Seventeen single changes to a nanobody against a ChlI/MoxR AAA lid domain

The target is the ChlI/MoxR AAA lid domain-containing protein from the TACK group, and its sequence is: MKKYIVEIVNKIRSMKEIRIGPGPRASIWLYKGSRALAFIEGRGYVIPDDVKKIALLAIPHRFKLKPEVDIEPIEIVRKALEEVEVPKL
The binder is a nanobody, numbered sequentially along its chain, and its starting sequence is: QVQLQESGGGLVQAGGSLRLSCAASGSISRFDYMGWYRQAPGKLRELVAAINKIGYTIYADSVKGRFTISRDNAKNTVYLQMNSLKAEDTAVYYCNAVLLTDEEVLVYWGQGTQVTVSS

In silico complex, binder last:
């Protein structure tokens, strides 16, 4: 699951629409946030859906798009989630 | 220290509506996201809806099209409008707020409000 989290953050940072990508703590927030969500839901393990939910909630306000880009920040996160391979449980 | 207080729960007939409120003791604009969870008897707590700092929302599949989450930063309150209620929506509903710091994920909870949907 840690590799999946890092790949999501790296994917966003590499996208052409990005002027300033998510900061270096974004992977930590996804890791800890997804563990917290799993715990709340009574699980001792994180599933990919936990990571996807936290990414959509936590990341769109933590990067900056280029001024000429006319795309909502949330759609950047959705695209990254679609393009990164989801690990098997 | 942030305190969250839910209100608006109660007994309602199937097909009816309720609006839940979650009032915070301080500014909600600082949280990365806030949300509603529910827990029915004998079941695990599940995410119902969440809204982030920029207004983006997510919903559980079971409530999409029926429930709407919103926030009012001036009133420091998050709402859950619940329409077309079904018996399976019966649960204790909890508000939460999440703050991502340099070191931690801080999660704050309300005490919960009961929603009961009768047939």
């Amino acid at each position: 699951m840690k590799k999946y989290i890092v790949e999501i953050v790296n994917k966003i940072r590499s996208m052409k629409e990005i002027r300033i990508g998510p900061g270096p703590r974004a992977s930590i927030w996804l890791y800890k946030g997804s563990r917290a969500l799993a715990f709340i839901e009574g699980r001792g393990y994180v599933i990919p859906d936990d990571v996807k939910k936290i990414a959509l909630l936590a990341i769109p306000h933590r990067f900056k798009l280029k001024p000429e880009v006319d795309i909502e920040p949330i759609e950047i996160v959705r695209k990254a989630l679609e393009e990164v391979e989801v690990p098997k449980l | 220290q942030v305190q969250l207080q839910e209100s608006g729960g109660g007994l309602v007939q199937a097909g009816g509506s309720l609006r839940l409120s979650c009032a915070a003791s301080g500014s909600i604009s600082r949280f990365d996201y806030m949300g509603w969870y529910r827990q029915a008897p004998g079941k695990l707590r599940e995410l119902v809806a969440a809204i982030n700092k920029i207004g983006y929302t997510i919903y559980a599949d079971s409530v999409k099209g029926r429930f709407t989450i919103s926030r009012d930063n001036a009133k420091n309150t998050v709402y859950l409008q619940m329409n077309s209620l079904k018996a399976e929506d019966t649960a204790v509903y909890y508000c939460n707020a999440v703050l991502l710091t340099d070191e931690e994920v801080l999660v704050y909870w309300g005490q919960g409000t009961q929603v009961t949907v009768s047939s």
Every structure and every binding effect described here was computed rather than measured, and would need experiments to confirm it.

Trial 1 made the change Ile54Tyr in CDR2, the second of the binder's three variable loops. With Ile54Tyr in place, the binder was predicted to underperform the template, meaning the best design so far, which here was the starting nanobody. In the template, Ile54 packed against Pro60 and His61 of the target. The new tyrosine kept His61 but lost Pro60. A likely reason is that tyrosine, being larger and more polar than isoleucine, fitted less well against this greasy proline. The template stayed as it was.

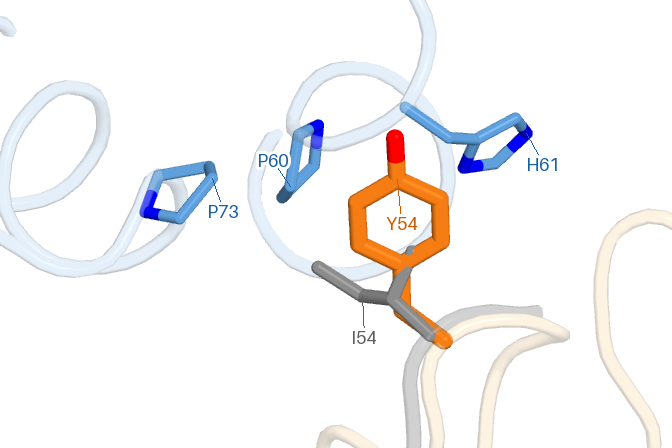
Close-up of Ile54Tyr, with the old side chain in gray, the new one in orange and target residues Pro60, His61 and Pro73 in blue. In every panel, a dashed line is a polar contact in that particular model; the discussion ignores those that don't recur across predictions.

Trial 2 made the change Glu103Pro in CDR3, the third variable loop. Within the binder, the Glu103Pro change was not expected to alter affinity for the target. Residue 103 used its backbone, not its side chain, to hydrogen-bond to the target's Lys32, and proline kept that bond. The neighboring Asp102 lost its own backbone hydrogen bond to Arg25 of the target, yet the overall prediction barely moved. Because the contact at 103 came from the backbone, the identity of the side chain probably mattered less here. The change was not carried forward.

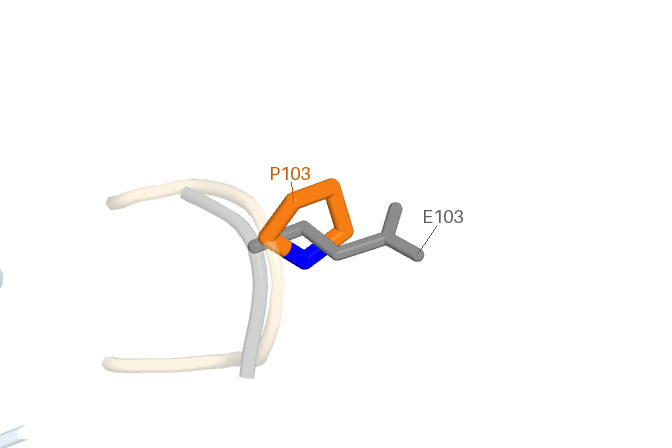
Close-up of Glu103Pro, where no target residue lies close enough to be drawn.

Trial 3 made the change Tyr33Leu in CDR1, the first variable loop. Once Tyr33Leu was introduced, the modelled interaction between this binder and the target weakened greatly. In the template, Tyr33 packed against Leu57 of the target. The leucine variant could not be placed on the target with any confidence, so there were no reliable new contacts to compare. Leucine is hydrophobic but has neither an aromatic ring nor a hydroxyl group, and losing those features may have cost the binder its hold. The template kept Tyr33.

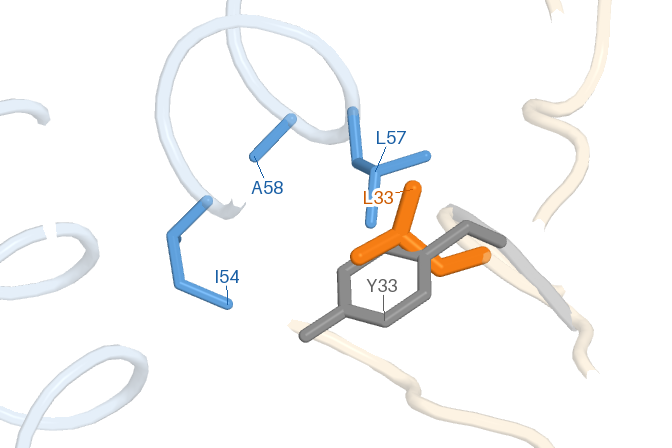
Close-up of Tyr33Leu, laid onto the earlier design's pose, with target residues Ile54, Leu57 and Ala58.

Trial 4 made the change Asn52Met in CDR2. After Asn52Met, the binder was predicted to hold on to the target far more loosely than the template did. The side chain of Asn52 had done two jobs at once: it hydrogen-bonded to the backbone of the target's Leu57 and also packed against that residue. With methionine, the model again gave no trustworthy placement. Methionine is hydrophobic and a poor hydrogen-bonding partner, so it could not be expected to replace the amide of asparagine, and this is the probable reason for the loss. Asn52 remained in the template.

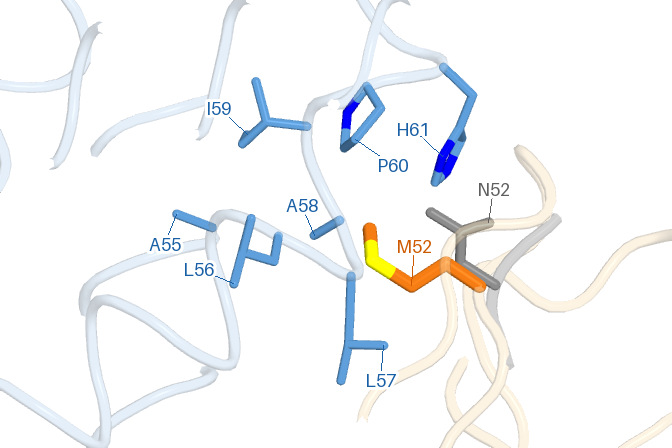
Close-up of Asn52Met, laid onto the earlier design's pose, with target residues Ala55 to His61.

Trial 5 returned to CDR1 with the change Tyr33Met. Summary for Tyr33Met: a large predicted setback. The residue being replaced was the same tyrosine that packed against the target's Leu57, and once more the variant's position on the target could not be modelled with confidence. Methionine is long, flexible and hydrophobic, but like leucine it has no aromatic ring. That two different hydrophobic side chains both did badly suggests that greasiness alone was not enough at this position. The template was unchanged.

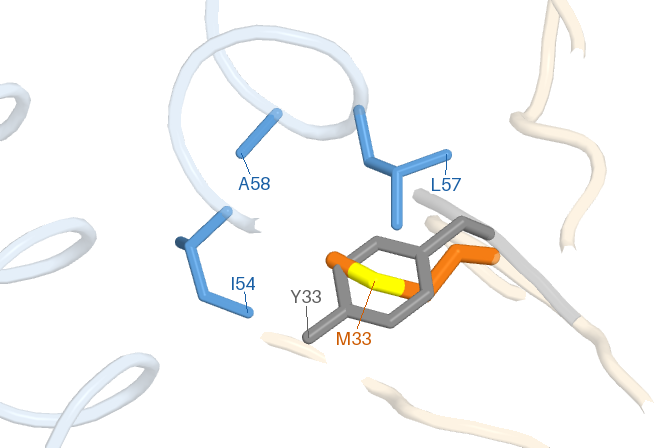
Close-up of Tyr33Met, with target residues Ile54, Leu57 and Ala58.

Trial 6 made the change Lys53Ile in CDR2. With Lys53Ile in place, the binder was predicted to outperform the template. Lys53 had packed against His61 of the target, and Ile53 did the same, so the direct contact was kept while a positive charge was removed. Other contacts appeared elsewhere in the binder: Leu47 gained a backbone hydrogen bond to the target's Glu41, Glu104 formed a salt bridge with Lys32, and Val105 packed against Trp29. An uncharged, hydrophobic side chain probably suits packing against His61 better than lysine does, though the model cannot say how much of the gain came from there and how much from the other contacts. This design became the new template.

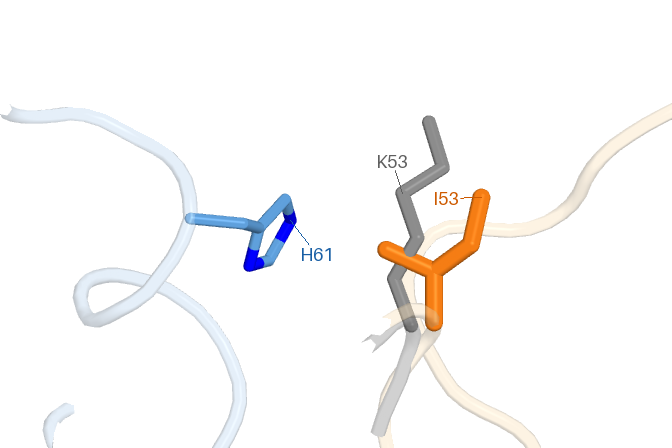
Close-up of Lys53Ile, with target residue His61.

Trial 7 made the change Tyr56Trp, also in CDR2. Within the binder, the Tyr56Trp change was predicted to decrease affinity for the target. Tyr56 had packed against Ile74 of the target. Tryptophan kept that contact and added one with Glu72, so a simple tally of neighbors would have pointed the other way. The contacts do not explain this result. Tryptophan is bulkier than tyrosine and lacks its hydroxyl group, and either difference might have counted against it. Tyr56 stayed in the template.

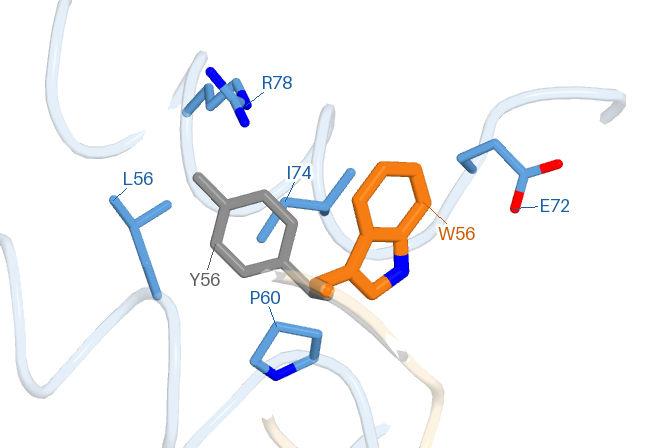
Close-up of Tyr56Trp, with target residues Leu56, Pro60, Glu72, Ile74 and Arg78.

Trial 8 made the change Ile54Leu in CDR2, at the position where tyrosine had been tried earlier. Once Ile54Leu was introduced, the predicted interaction between this binder and the target strengthened. Leu54 packed against the target's Pro60 and His61, just as Ile54 had, and in the same model Tyr33 of the binder gained a contact with Ala58. Leucine and isoleucine are equal in size and similarly hydrophobic, differing only in where they branch. The improvement may therefore reflect a better fit of shape rather than any new kind of chemistry. The template now carried Leu54 along with Ile53.

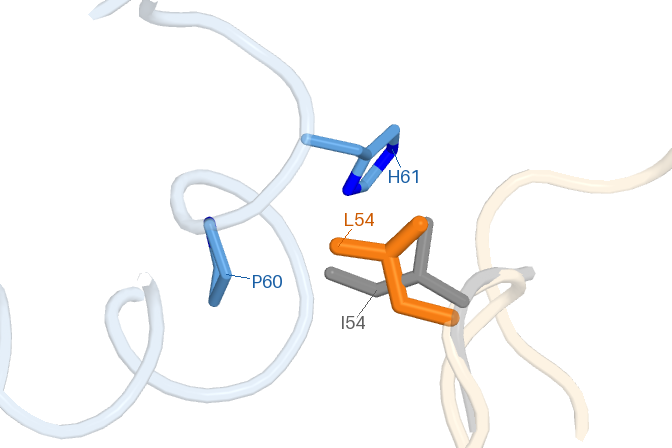
Close-up of Ile54Leu, with target residues Pro60 and His61.

Trial 9 made the change Ile53Ser, at the CDR2 position that had earlier gone from lysine to isoleucine. After Ile53Ser, the binder was expected to hold on to the target more loosely than the template did. Ile53 had packed against His61 of the target, whereas Ser53 only grazed it. Serine is small and polar, so it offers little surface for packing, which is the likely reason for the loss. Taken with the earlier lysine, this result fits a preference at 53 for a side chain that is both hydrophobic and large enough to reach His61. Ile53 was kept.

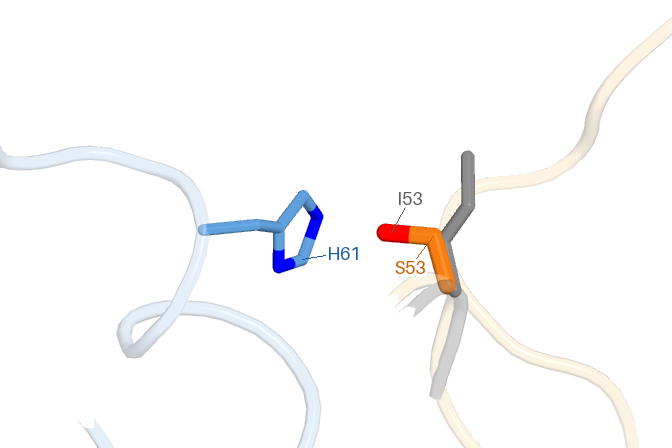
Close-up of Ile53Ser, with target residue His61.

Trial 10 repeated the change Tyr56Trp, this time on the updated template. Summary for Tyr56Trp: a setback, by prediction. The tyrosine now had more to lose than before, since it packed against Pro60, Pro73 and Ile74 of the target and hydrogen-bonded to Glu72. Tryptophan packed against Glu72 and Ile74 only, giving up both prolines and the hydrogen bond. Tyrosine combines an aromatic ring with a hydroxyl group, and this mixed patch of prolines, isoleucine and glutamate probably makes use of both. The direction of the result matched the first attempt, and Tyr56 remained.

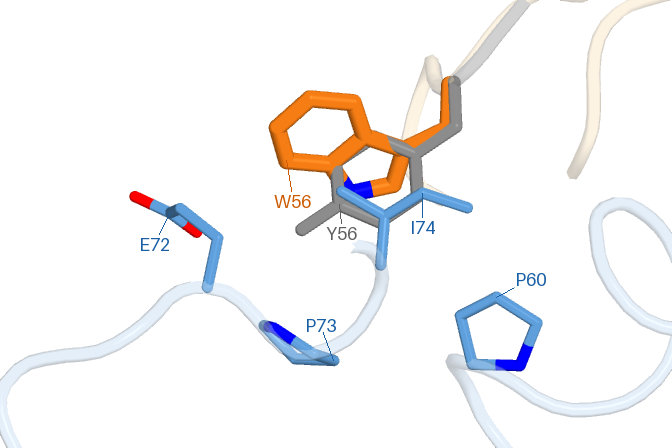
Close-up of Tyr56Trp on the updated template, with target residues Pro60, Glu72, Pro73 and Ile74.

Trial 11 made the change Ile51Tyr in CDR2. With Ile51Tyr in place, the binder was predicted to underperform the template. Ile51 had made only a marginal contact with the target's Leu57, and Tyr51 did no better. Several contacts nevertheless appeared around it: Asn52 hydrogen-bonded to His61, Leu54 packed against Pro73, and Tyr56 packed against Glu72. These additions did not bring a better prediction, and the contacts give no reason for the decline. It is a useful reminder that a longer contact list need not mean stronger binding. The template kept Ile51.

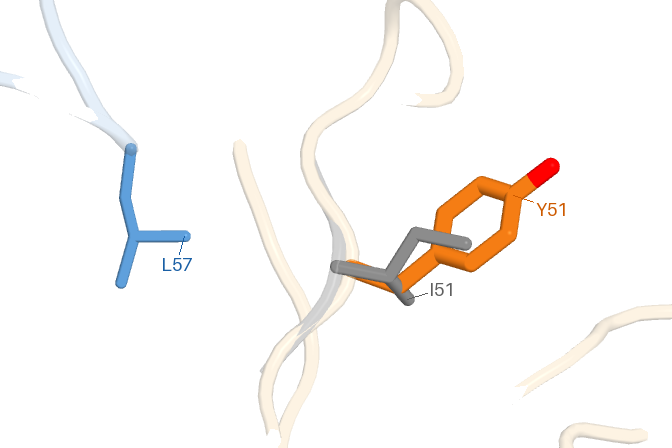
Close-up of Ile51Tyr, with target residue Leu57.

Trial 12 made the change Val107Gln in CDR3. Within the binder, the Val107Gln change was predicted to increase affinity for the target. Val107 had no steady contact with the target, and Gln107 made only light ones, with Ala36 and Ile40. Touches that slight hardly account for the improvement. Glutamine is polar where valine is hydrophobic, so it may simply be more at ease in a place with so little packing, but that remains a guess. This design became the template, now with Ile53, Leu54 and Gln107.

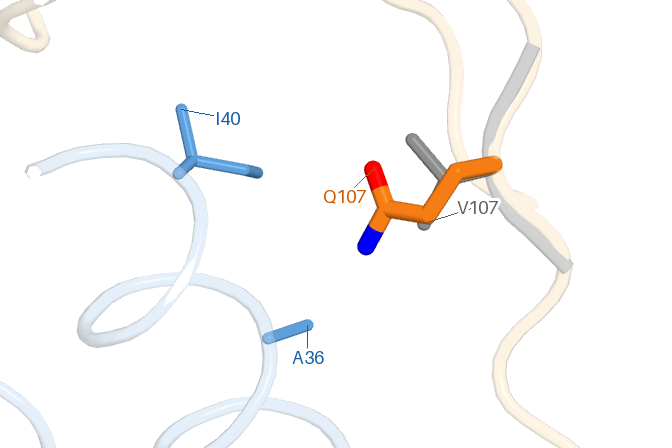
Close-up of Val107Gln, with target residues Ala36 and Ile40.

Trial 13 made the change Tyr33Thr in CDR1. Once Tyr33Thr was introduced, the modelled interaction between this binder and the target weakened greatly. Tyr33 had packed against both Leu57 and Ala58 of the target, while Thr33 kept only Leu57. Elsewhere, Leu47 gained a contact with Leu37, and Tyr56 lost one with Pro73. Threonine has a hydroxyl group, as tyrosine does, but it is small and has no ring. Since leucine, methionine and threonine all did badly here, the broad aromatic side chain is the likeliest thing that they were missing. Tyr33 stayed.

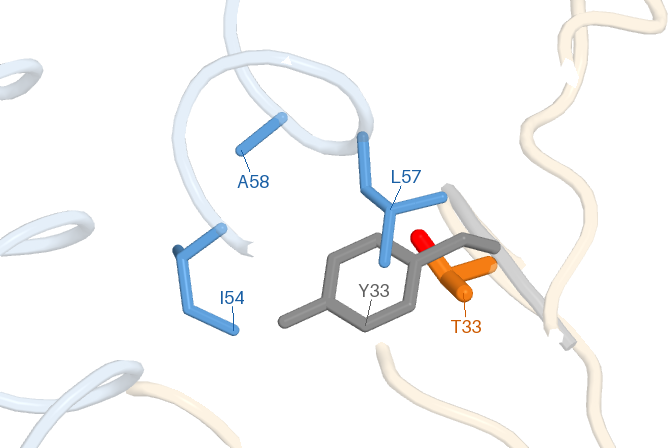
Close-up of Tyr33Thr, with target residues Ile54, Leu57 and Ala58.

Trial 14 made the change Asp102Trp in CDR3. After Asp102Trp, the binder was predicted to hold on to the target about as tightly as the template did. Asp102 had packed against the target's Arg25 and formed a salt bridge with it. Trp102 gave up the salt bridge, kept the packing and added a backbone hydrogen bond to the same arginine. Aromatic rings can pack favorably against arginine, and this may have made up for the lost pairing of charges. With no predicted gain, the change was not carried forward.

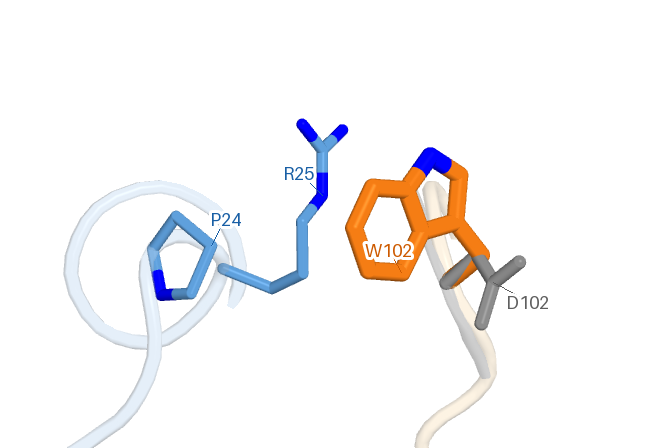
Close-up of Asp102Trp, with target residues Pro24 and Arg25.

Trial 15 made the change Glu103Phe, at the CDR3 position where proline had been tried. Summary for Glu103Phe: a neutral change, as far as the model could tell. The backbone hydrogen bond from residue 103 to the target's Lys32 survived, as it had with proline. Phenylalanine also packed against Ile28, and Leu47 of the binder gained a contact with Leu37, but neither addition shifted the prediction. Two very different replacements had now left the outcome about level, which fits the idea that the backbone does most of the work at 103. The template kept Glu103.

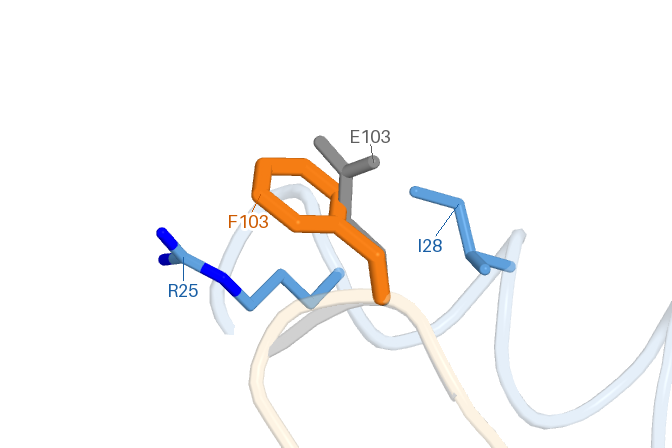
Close-up of Glu103Phe, with target residues Arg25 and Ile28.

Trial 16 made the change Asp32Glu in CDR1. With Asp32Glu in place, the binder was predicted to fall far short of the template. Asp32 had hydrogen-bonded to His61 of the target and formed a salt bridge with Arg62. Glu32 kept both and also packed against His61. The losses were elsewhere: Tyr33 and Leu100 each gave up a contact with Ala58, and Tyr56 gave up Pro73. Glutamate carries the same charge as aspartate on a longer side chain, and that extra length may have unsettled the surrounding packing. The template kept Asp32.

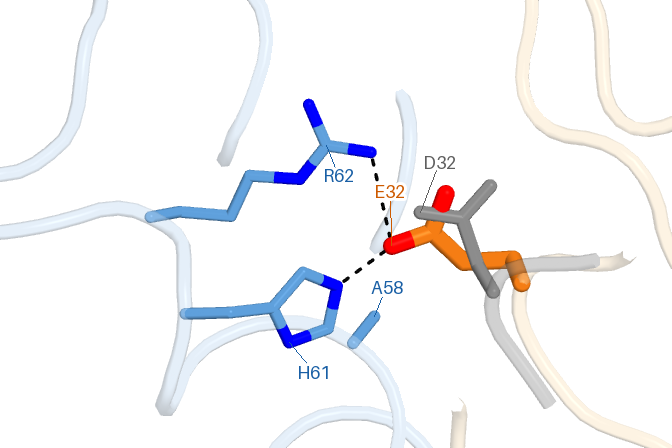
Close-up of Asp32Glu, with target residues Ala58, His61 and Arg62.

Trial 17 made the change Val105Trp in CDR3. Within the binder, the Val105Trp change was predicted to decrease affinity for the target by a large margin. Val105 had packed against Trp29, Lys32 and Gly33 of the target, and Trp105 kept all three while adding the target's Ile54. In exchange, Tyr33 lost its contact with Ala58, and the salt bridges from Asp102 to Arg25 and from Glu104 to Lys32 both disappeared. Tryptophan is much larger than valine, and its bulk probably came at the expense of these neighboring contacts. Val105 stayed in place.

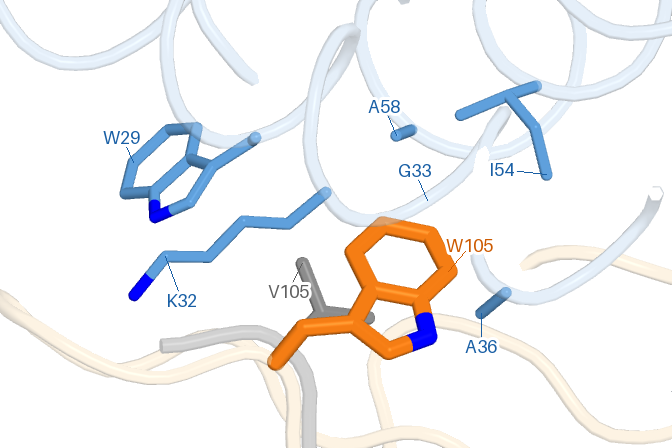
Close-up of Val105Trp, with target residues Trp29, Lys32, Gly33, Ala36, Ile54 and Ala58.

The best design overall was therefore the one reached in trial 12, which differs from the starting nanobody by Lys53Ile, Ile54Leu and Val107Gln. It was predicted to bind far better than the start, and its modelled interface was a confident one. Its sequence is: QVQLQESGGGLVQAGGSLRLSCAASGSISRFDYMGWYRQAPGKLRELVAAINILGYTIYADSVKGRFTISRDNAKNTVYLQMNSLKAEDTAVYYCNAVLLTDEEVLQYWGQGTQVTVSS

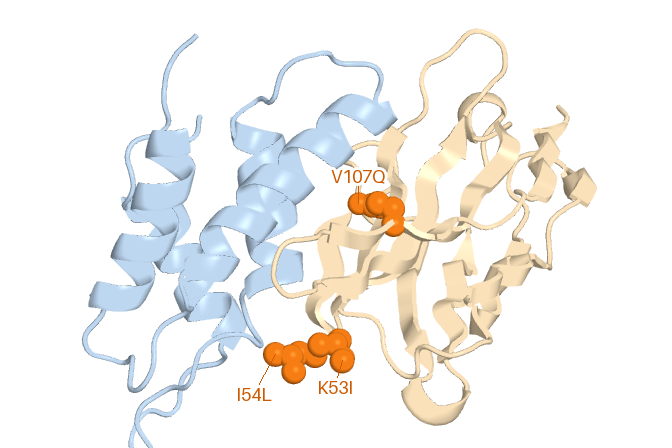
The whole final complex, with the target in pale blue, the binder in pale orange and the side chains that differ from the start shown as orange spheres.

What does this target want from a binder? The predictions favor a tyrosine at binder position 33, set against the target's Leu57 and Ala58, since leucine, methionine and threonine there all led to large predicted losses. They favor asparagine at 52, whose side chain bonds to the backbone of Leu57, and aspartate at 32, which faces His61 and Arg62. Even the closely related glutamate did badly at 32, so matching the charge was not sufficient.

In CDR2, the predictions favor hydrophobic side chains of moderate size beside His61 and Pro60: isoleucine at 53, ahead of lysine or serine, and leucine at 54, ahead of isoleucine or tyrosine. Tyrosine at 56 was preferred to tryptophan both times, near Pro60, Glu72, Pro73 and Ile74. Position 51 barely met the target, and a larger residue there brought no benefit.

In CDR3, position 105 favored the compact valine over tryptophan beside Trp29, Lys32 and Gly33. Positions 102 and 103 were more forgiving. At 102, either a salt bridge or aromatic packing seemed able to serve Arg25, and at 103 the backbone bond to Lys32 outlasted both replacements. Glutamine was preferred to valine at 107, for reasons that the contacts leave open.

The things to avoid, on these predictions, are removing the aromatic ring at 33, losing the hydrogen-bonding side chain at 52, and forcing bulk into places that are already well packed. Contacts gained by a new side chain should always be weighed against those its neighbors lose, and even then the tally may not settle the matter.